A minibinder against a GNAT family acetyltransferase

The starting design was a helical minibinder of 92 residues, which laid its second helix across a GNAT family acetyltransferase from Geopsychrobacteraceae, with its first and third helices touching at the edges. All structures and outcomes here were model predictions, and experiments might tell a different story.

Target sequence: MHKLQPADMSELKGILNRLRKIDVFTSSEVECAVELLQIVLDQPEQRDYQVLVTSNDDRPVGYILYGPIPLTDGNFDIYWIATDPKIHGKGFGRELIESAEFDMQQQGARMICLETSSKEAYLKTRNFYEKSGYRKESVIADFYNPGDDRITYIKRFS

Starting design: SEEEEKEKKDKQLLKEIENSPQLRKILLIVLHALEKYLDLVKRVYENAKEKGESEEYIKKLEKLIKELEKRIEIKKAKLKFIEEYQKNNSNQ

A model of the two together, with the target as the first chain:
Amino acid sequence: MHKLQPADMSELKGILNRLRKIDVFTSSEVECAVELLQIVLDQPEQRDYQVLVTSNDDRPVGYILYGPIPLTDGNFDIYWIATDPKIHGKGFGRELIESAEFDMQQQGARMICLETSSKEAYLKTRNFYEKSGYRKESVIADFYNPGDDRITYIKRFS
Amino acid sequence: SEEEEKEKKDKQLLKEIENSPQLRKILLIVLHALEKYLDLVKRVYENAKEKGESEEYIKKLEKLIKELEKRIEIKKAKLKFIEEYQKNNSNQ
């Protein structure tokens, strides 16, 4: 587990493209995800967007993007998480979120938030967060489109 | 043609909106990051002009500012398209 480095980018771009090919992410989402990773690399002193990378045998296999919510006291968002779809049963998603939670707690996090969709395609994502101790805090019906709700999950720390 | 390219981009974006409820979220995050980066580069540019830095360095900063402004404009246009699509769908 380490902070994003320039050497990670080739493998992370490959992971995002594989996720696009299996329709987990769209082309526009991958473009934005790569662009944001590069912005983080280009501005090492900014703290708004933070990235941890996990590796298997010294090869990047996933990352998590998170950061403080502006104008709040101790609240953080998880913005993005991606793991290599070619690697099964190793718990990299859990490793990423637990490491990010530890880092956010060291930064004074009182609450971690994330936003996702009510669509069936996101059921596994919702289950992942629920098993990670996140609870559904709010639902805004038809937020993204008719029949597609915004669901906010939170995890509190003392 | 420019109109054909815009029409192709609009059709692709519409398909992605229907298949990706989180596209709006990541576009807003990238837009915010780009705007902060542009602010930083503009401050560096003004300081470079005041200090009399080389013409080559000042031109590189001007090019970067124009690039960032173009990228920001593209993100804003995509977000406006998504907003208009959602508004039209909520009226049905």
């Amino acid at each position: 587990m380490h902070k994003l480095q320039p050497a990670d980018m080739s493998e992370l771009k490959g992971i995002l493209n594989r996720l696009r090919k299996i329709d987990v992410f769209t082309s526009s989402e991958v473009e934005c995800a790569v662009e944001l990773l590069q912005i983080v690399l280009d501005q090492p002193e900014q703290r708004d967007y933070q990235v941890l990378v996990t590796s298997n045998d010294d090869r990047p296999v996933g990352y998590i993007l998170y950061g403080p919510i502006p104008l709040t006291d101790g609240n953080f968002d998880i913005y993005w998480i991606a793991t290599d779809p070619k690697i099964h049963g190793k718990g990299f998603g859990r490793e990423l979120i637990e490491s990010a939670e530890f880092d956010m707690q060291q930064q004074g996090a009182r609450m971690i938030c994330l936003e996702t969709s009510s669509k069936e395609a996101y059921l596994k994502t919702r289950n992942f967060y629920e098993k990670s101790g996140y609870r559904k805090e709010s639902v805004i019906a038809d937020f993204y489109n008719p029949g597609d709700d915004r669901i906010t999950y939170i995890k509190r720390f003392s | 043609s420019e109109e054909e390219e815009k029409e192709k981009k609009d059709k692709q974006l519409l398909k992605e909106i229907e298949n990706s409820p989180q596209l709006r979220k990541i576009l807003l995050i990238v837009l915010h990051a780009l705007e902060k980066y542009l602010d930083l580069v503009k401050r560096v540019y003004e300081n470079a002009k005041e200090k009399g830095e080389s013409e080559e360095y000042i031109k590189k900063l001007e090019k970067l500012i124009k690039e960032l402004e173009k990228r920001i404009e593209i993100k804003k246009a995509k977000l406006k398209f998504i907003e208009e699509y959602q508004k039209n769908n909520s009226n049905q």

The binder's I26, I29, V30 and A33 covered a largely hydrophobic patch that included target C32, L36, I39, Y49, Y79 and W80. At one end, binder P21 and Q22 met target Y122, and at the other, binder Y37 met target Q43. Around the rim, binder lysines and an arginine paired with acidic target residues.

The first variant was L13V/Q22L/L40N. Binder Q22 had rested against target Y122, L40 had grazed target Q43, and L13 had no stable partner. The model said that the combination strengthened the interface. L22 added contacts with target F25, E29 and W80, and binder Q86 gained a hydrogen bond to target N145. Leucine plausibly suited its aromatic neighbours, but the credit could not be divided among three substitutions. This became the working design.

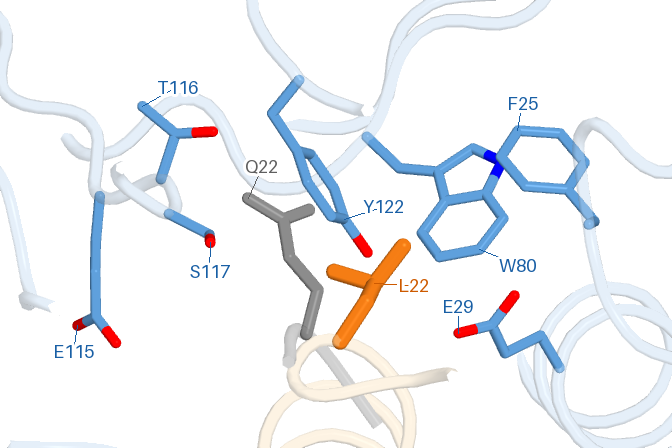
Binder Q22L near target F25, E29, W80 and Y122, with the old side chain gray, the new one orange and target residues blue. Throughout, dashed lines are the polar contacts of just the one model drawn; the description keeps to bonds found in a majority of the models.

Next came L22Y/Y37N, replacing that leucine and the tyrosine lying against target D42 and Q43. The predicted binding outcome, compared with the working design, was a large loss. Y22 hydrogen-bonded to target T116 and the backbone of S117, and N37 to target Q43, but binder L23 and K25 lost hydrogen bonds involving the backbone. The new polar bonds may not have repaid extra bulk at 22 or the missing ring at 37.

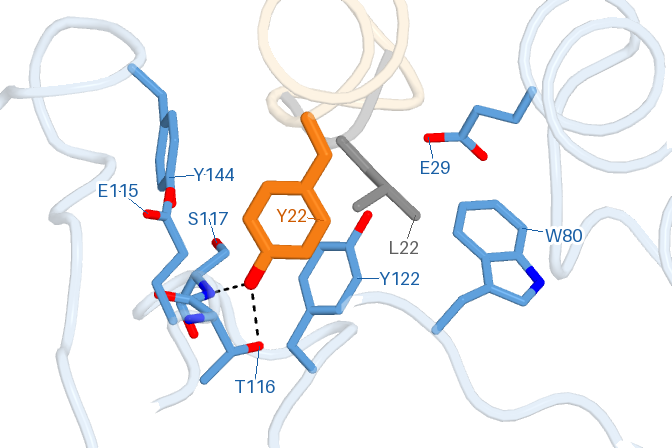
Binder L22Y among target T116, S117, Y122 and Y144.

R24N/A33V/K75N changed an arginine that brushed target Y144, an alanine tucked against target I39 and Y49, and a lysine salt-bridged to target E35. Binding-wise, the variant was predicted to be severely impaired. It could not be placed reliably on the target, so there were no new contacts to read. Crowding by the branched valine and loss of the charge pair were both possible causes.

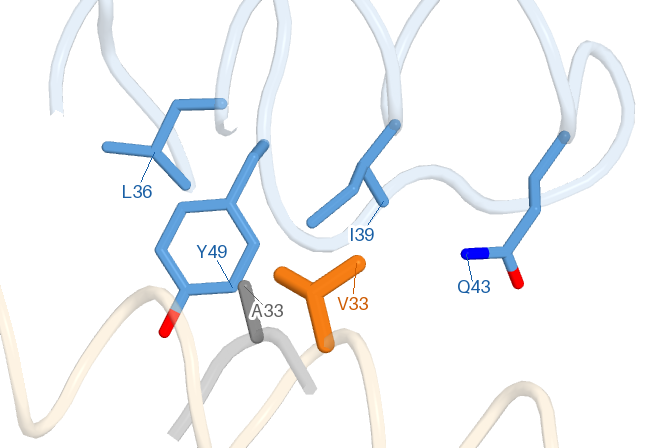
Binder A33V beside target L36, I39, Q43 and Y49.

E69K reversed a charge on the binder's third helix, where the glutamate had no lasting target contact. The model said that interface strength stayed about the same. K69 also stayed clear of the target, which probably explained the indifference, although contacts shifted around binder L22 and K25. The substitution was not kept.

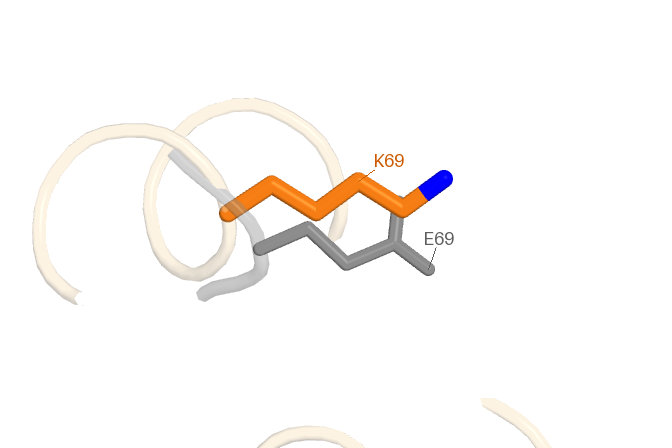
Binder E69K, with no target residue close enough to draw.

In R24L/K25M, the arginine had only skimmed target Y144, while the lysine had hydrogen-bonded to the backbone of target E115. Against the working design, the computed result was a wash, and neither substitution was retained. L24 made no regular contact, and M25 leaned on target Y79. That nonpolar packing may have offset the lost polar contacts, which included binder K78's salt bridge to target E31.

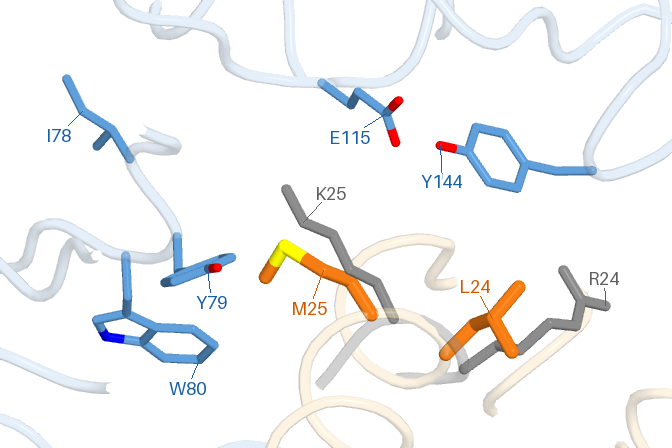
Binder R24L/K25M near target Y79, W80, E115 and Y144.

Q86K replaced the glutamine that hydrogen-bonded to target N145. Predicted binding was essentially unchanged, and the working design stood. K86 merely brushed target Y144 and N145, suggesting that the hydrogen bond had been worth little, as is common at an edge where water competes.

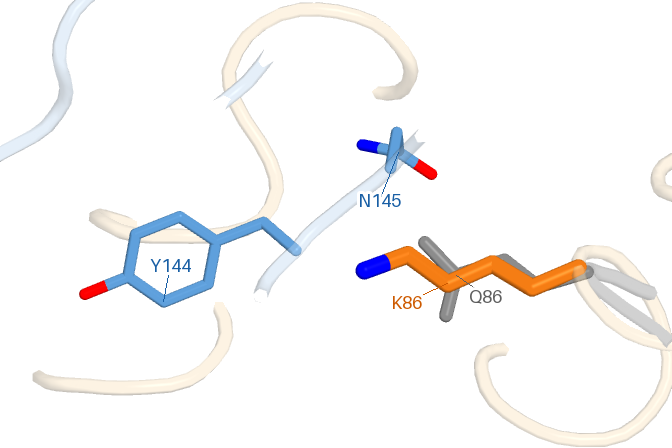
Binder Q86K beside target Y144 and N145.

L22R/V30K put positive charges where leucine had touched target F25, E29, W80 and Y122, and valine had touched target C32 and E35. According to the model, this greatly weakened the interface, and no trustworthy bound arrangement emerged. Despite the nearby glutamates, burying long, charged side chains at one or both sites was probably too costly.

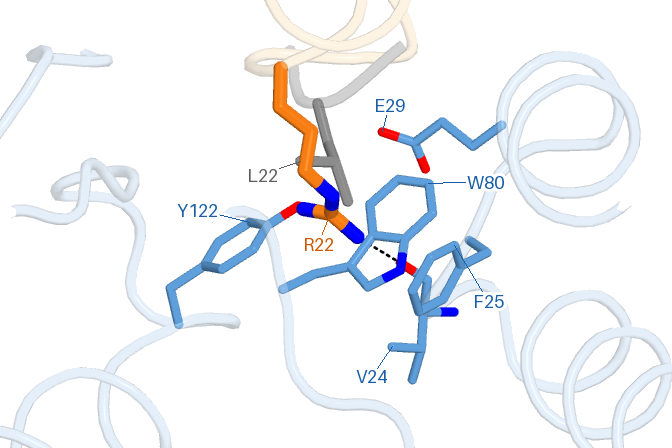
Binder L22R among target F25, E29, W80 and Y122.

E16Y/Y37H/N40S altered both ends of the interface. Binder E16 had touched target T26 and hydrogen-bonded to target S28, Y37 had lain against target D42 and Q43, and N40 had just reached target Q43. The predicted outcome was a large loss of binding. Y16 kept the contact with target T26 but lost the hydrogen bond, H37 hydrogen-bonded to target Q43 but left D42, and S40 fell out of contact. The lost bond at 16 and reduced packing at 37 could each have contributed.

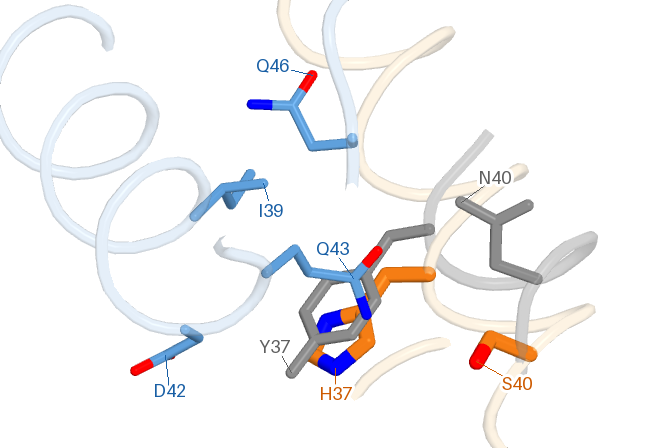
Binder Y37H/N40S near target I39, D42, Q43 and Q46.

Then came P21L/I29W/R71Y. The proline had nestled against target Y122 and Y144, the isoleucine against target L36, Y49 and Y79, and the arginine had paired with target E35. In modelled binding, this variant was badly impaired. W29 additionally reached target L65, but L21 disengaged, and Y71 offered target E35 a hydrogen bond in place of the salt bridge. Losing the rigid proline may have loosened the binder's loop, though the other substitutions could have shared the blame.

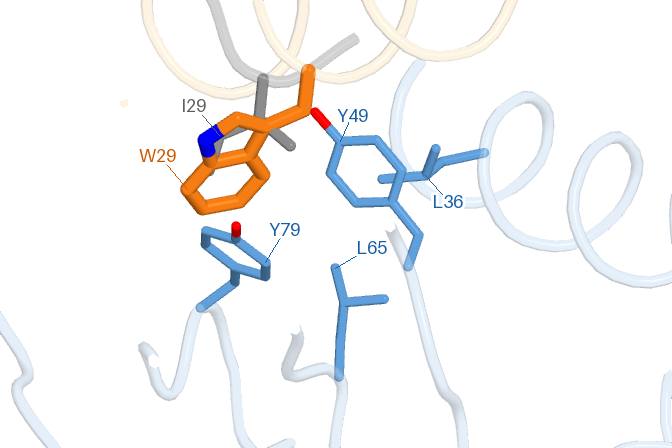
Binder I29W among target L36, Y49, L65 and Y79.

N47R changed a residue farther along the binder's second helix, with no consistent target partner. The model left the interface about as strong as before, and the substitution was dropped. R47 found no partner either. Binder L22 exchanged some neighbours without apparent cost, suggesting that it had more than one way to sit.

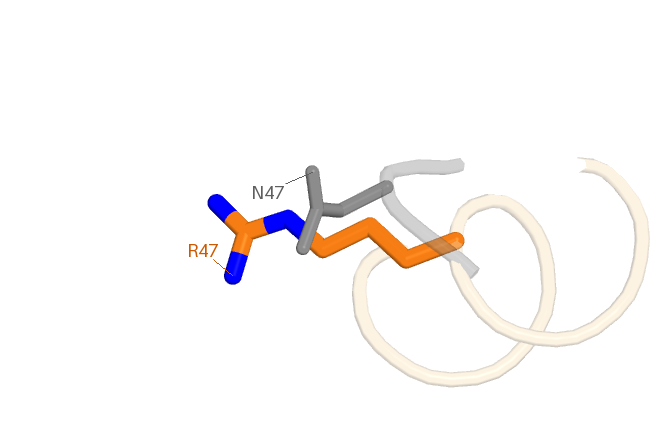
Binder N47R, with no target residue near enough to show.

I29L/Y37H replaced the isoleucine on target L36, Y49 and Y79 and the tyrosine on target D42 and Q43. Relative to the working design, the computed binding outcome was a loss. L29 kept both target tyrosines but lost target L36, while H37 touched only target Q43. Either side chain may have fitted this target helix less snugly than its predecessor.

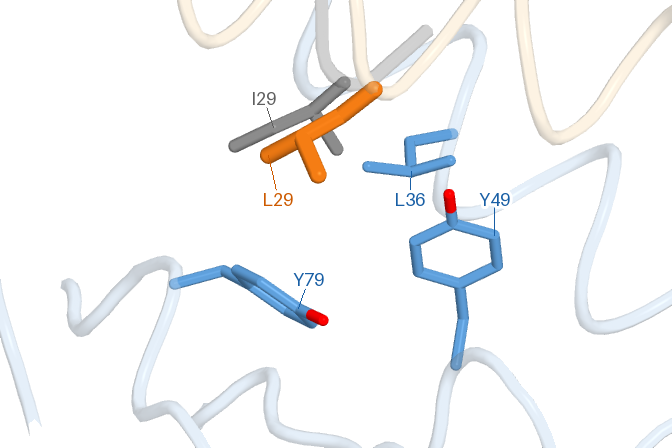
Binder I29L beside target L36, Y49 and Y79.

In L23R/A33W/Y37S, the leucine had contacted target S28 and E29, the alanine target I39 and Y49, and the tyrosine target D42 and Q43. Binding was predicted to be far poorer, and the model could not settle on a complex. Tryptophan may have overfilled the alanine's space, but the new charge at 23 and the missing ring at 37 were also suspects.

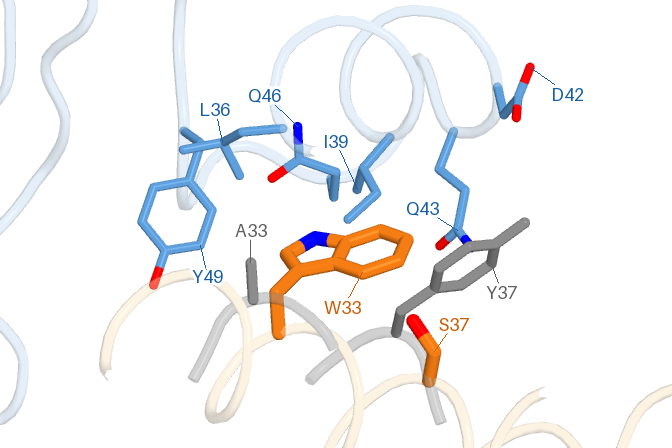
Binder A33W/Y37S near target I39, D42, Q43 and Y49.

L22Q restored the original glutamine where leucine had touched target F25, E29, W80 and Y122. The model said that the interface held about equally well, and the working design kept leucine. Q22 touched only target Y122, so leucine's wider contacts apparently added little. That left the first variant's gain without a clear explanation in the contacts.

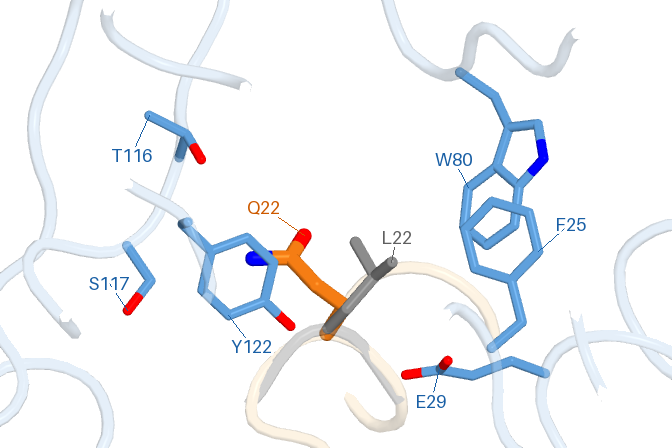
Binder L22Q among target F25, E29, W80 and Y122.

E16D shortened the acidic side chain that touched target T26 and hydrogen-bonded to target S28. The predicted binding outcome was a gain. D16 kept those contacts, packed against target S28 and added a hydrogen bond to its backbone, while binder S20 settled against target E29. With one fewer methylene, aspartate probably held its carboxylate at the start of the target helix with less flexibility to give up. E16D joined the working design.

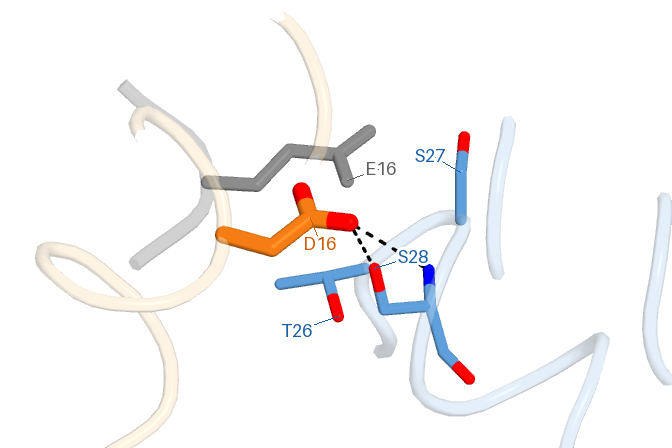
Binder E16D beside target T26, S27 and S28.

V13Y/L27V enlarged a valine that had no stable target contact and trimmed a leucine resting on target C32. Binding-wise, the variant was predicted to be improved, and both substitutions were kept. Y13 reached target S28, V27 only grazed target C32, and binder K25 gained packing against target Y79, while binder K78 lost its salt bridge to target E31. The ring may have extended the interface, or the smaller valine may have eased the fit, but neither was tested alone.

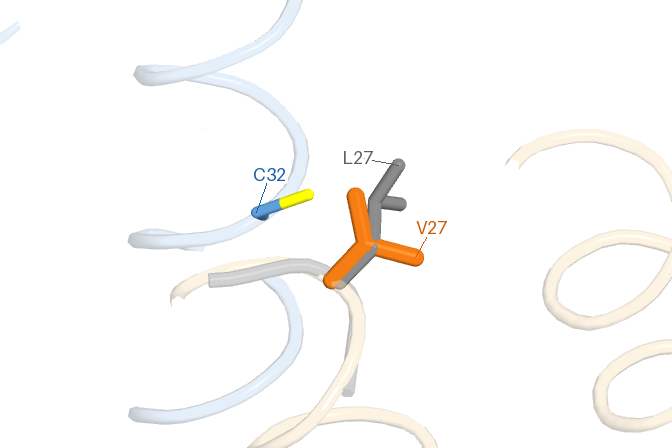
Binder L27V beside target C32.

That variant was the best overall. It carried L13Y/E16D/Q22L/L27V/L40N relative to the start, with a confidently modelled interface and far better predicted binding.

Final design: SEEEEKEKKDKQYLKDIENSPLLRKIVLIVLHALEKYLDNVKRVYENAKEKGESEEYIKKLEKLIKELEKRIEIKKAKLKFIEEYQKNNSNQ

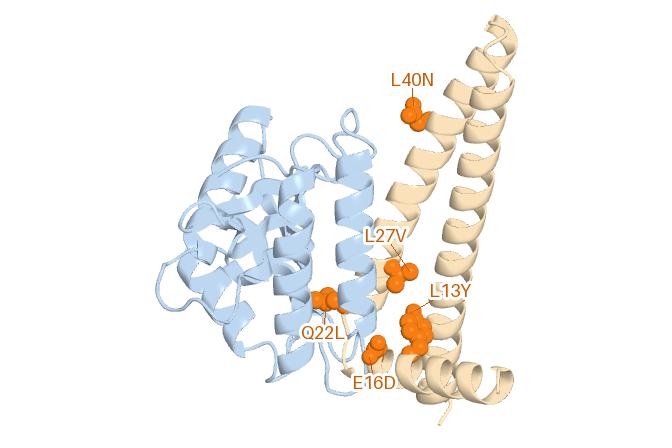
The final complex, with the target pale blue, the binder pale orange and side chains that differ from the start as orange spheres.

So what did this target want? The predictions favored a helix presenting hydrophobic I26, I29, V30 and L34, a small A33 and an aromatic Y37 to the surface around target C32, L36, I39 and Y49. At one end, they favored a short acid at binder position 16 for target S28, Y13 together with V27, proline at 21, and either leucine or glutamine at 22. Around the rim, the best design retained positive side chains: K25 for target D77 and E115, K36 for target D48, and R71 and K75 for target E35.

The predictions disfavored variants that put bulk at binder positions 22 or 33, put charge at 22, 23 or 30, replaced P21, I29 or Y37, or removed a salt bridge to target E35. Those warnings all came from combined substitutions, so the cost of each change alone remained uncertain.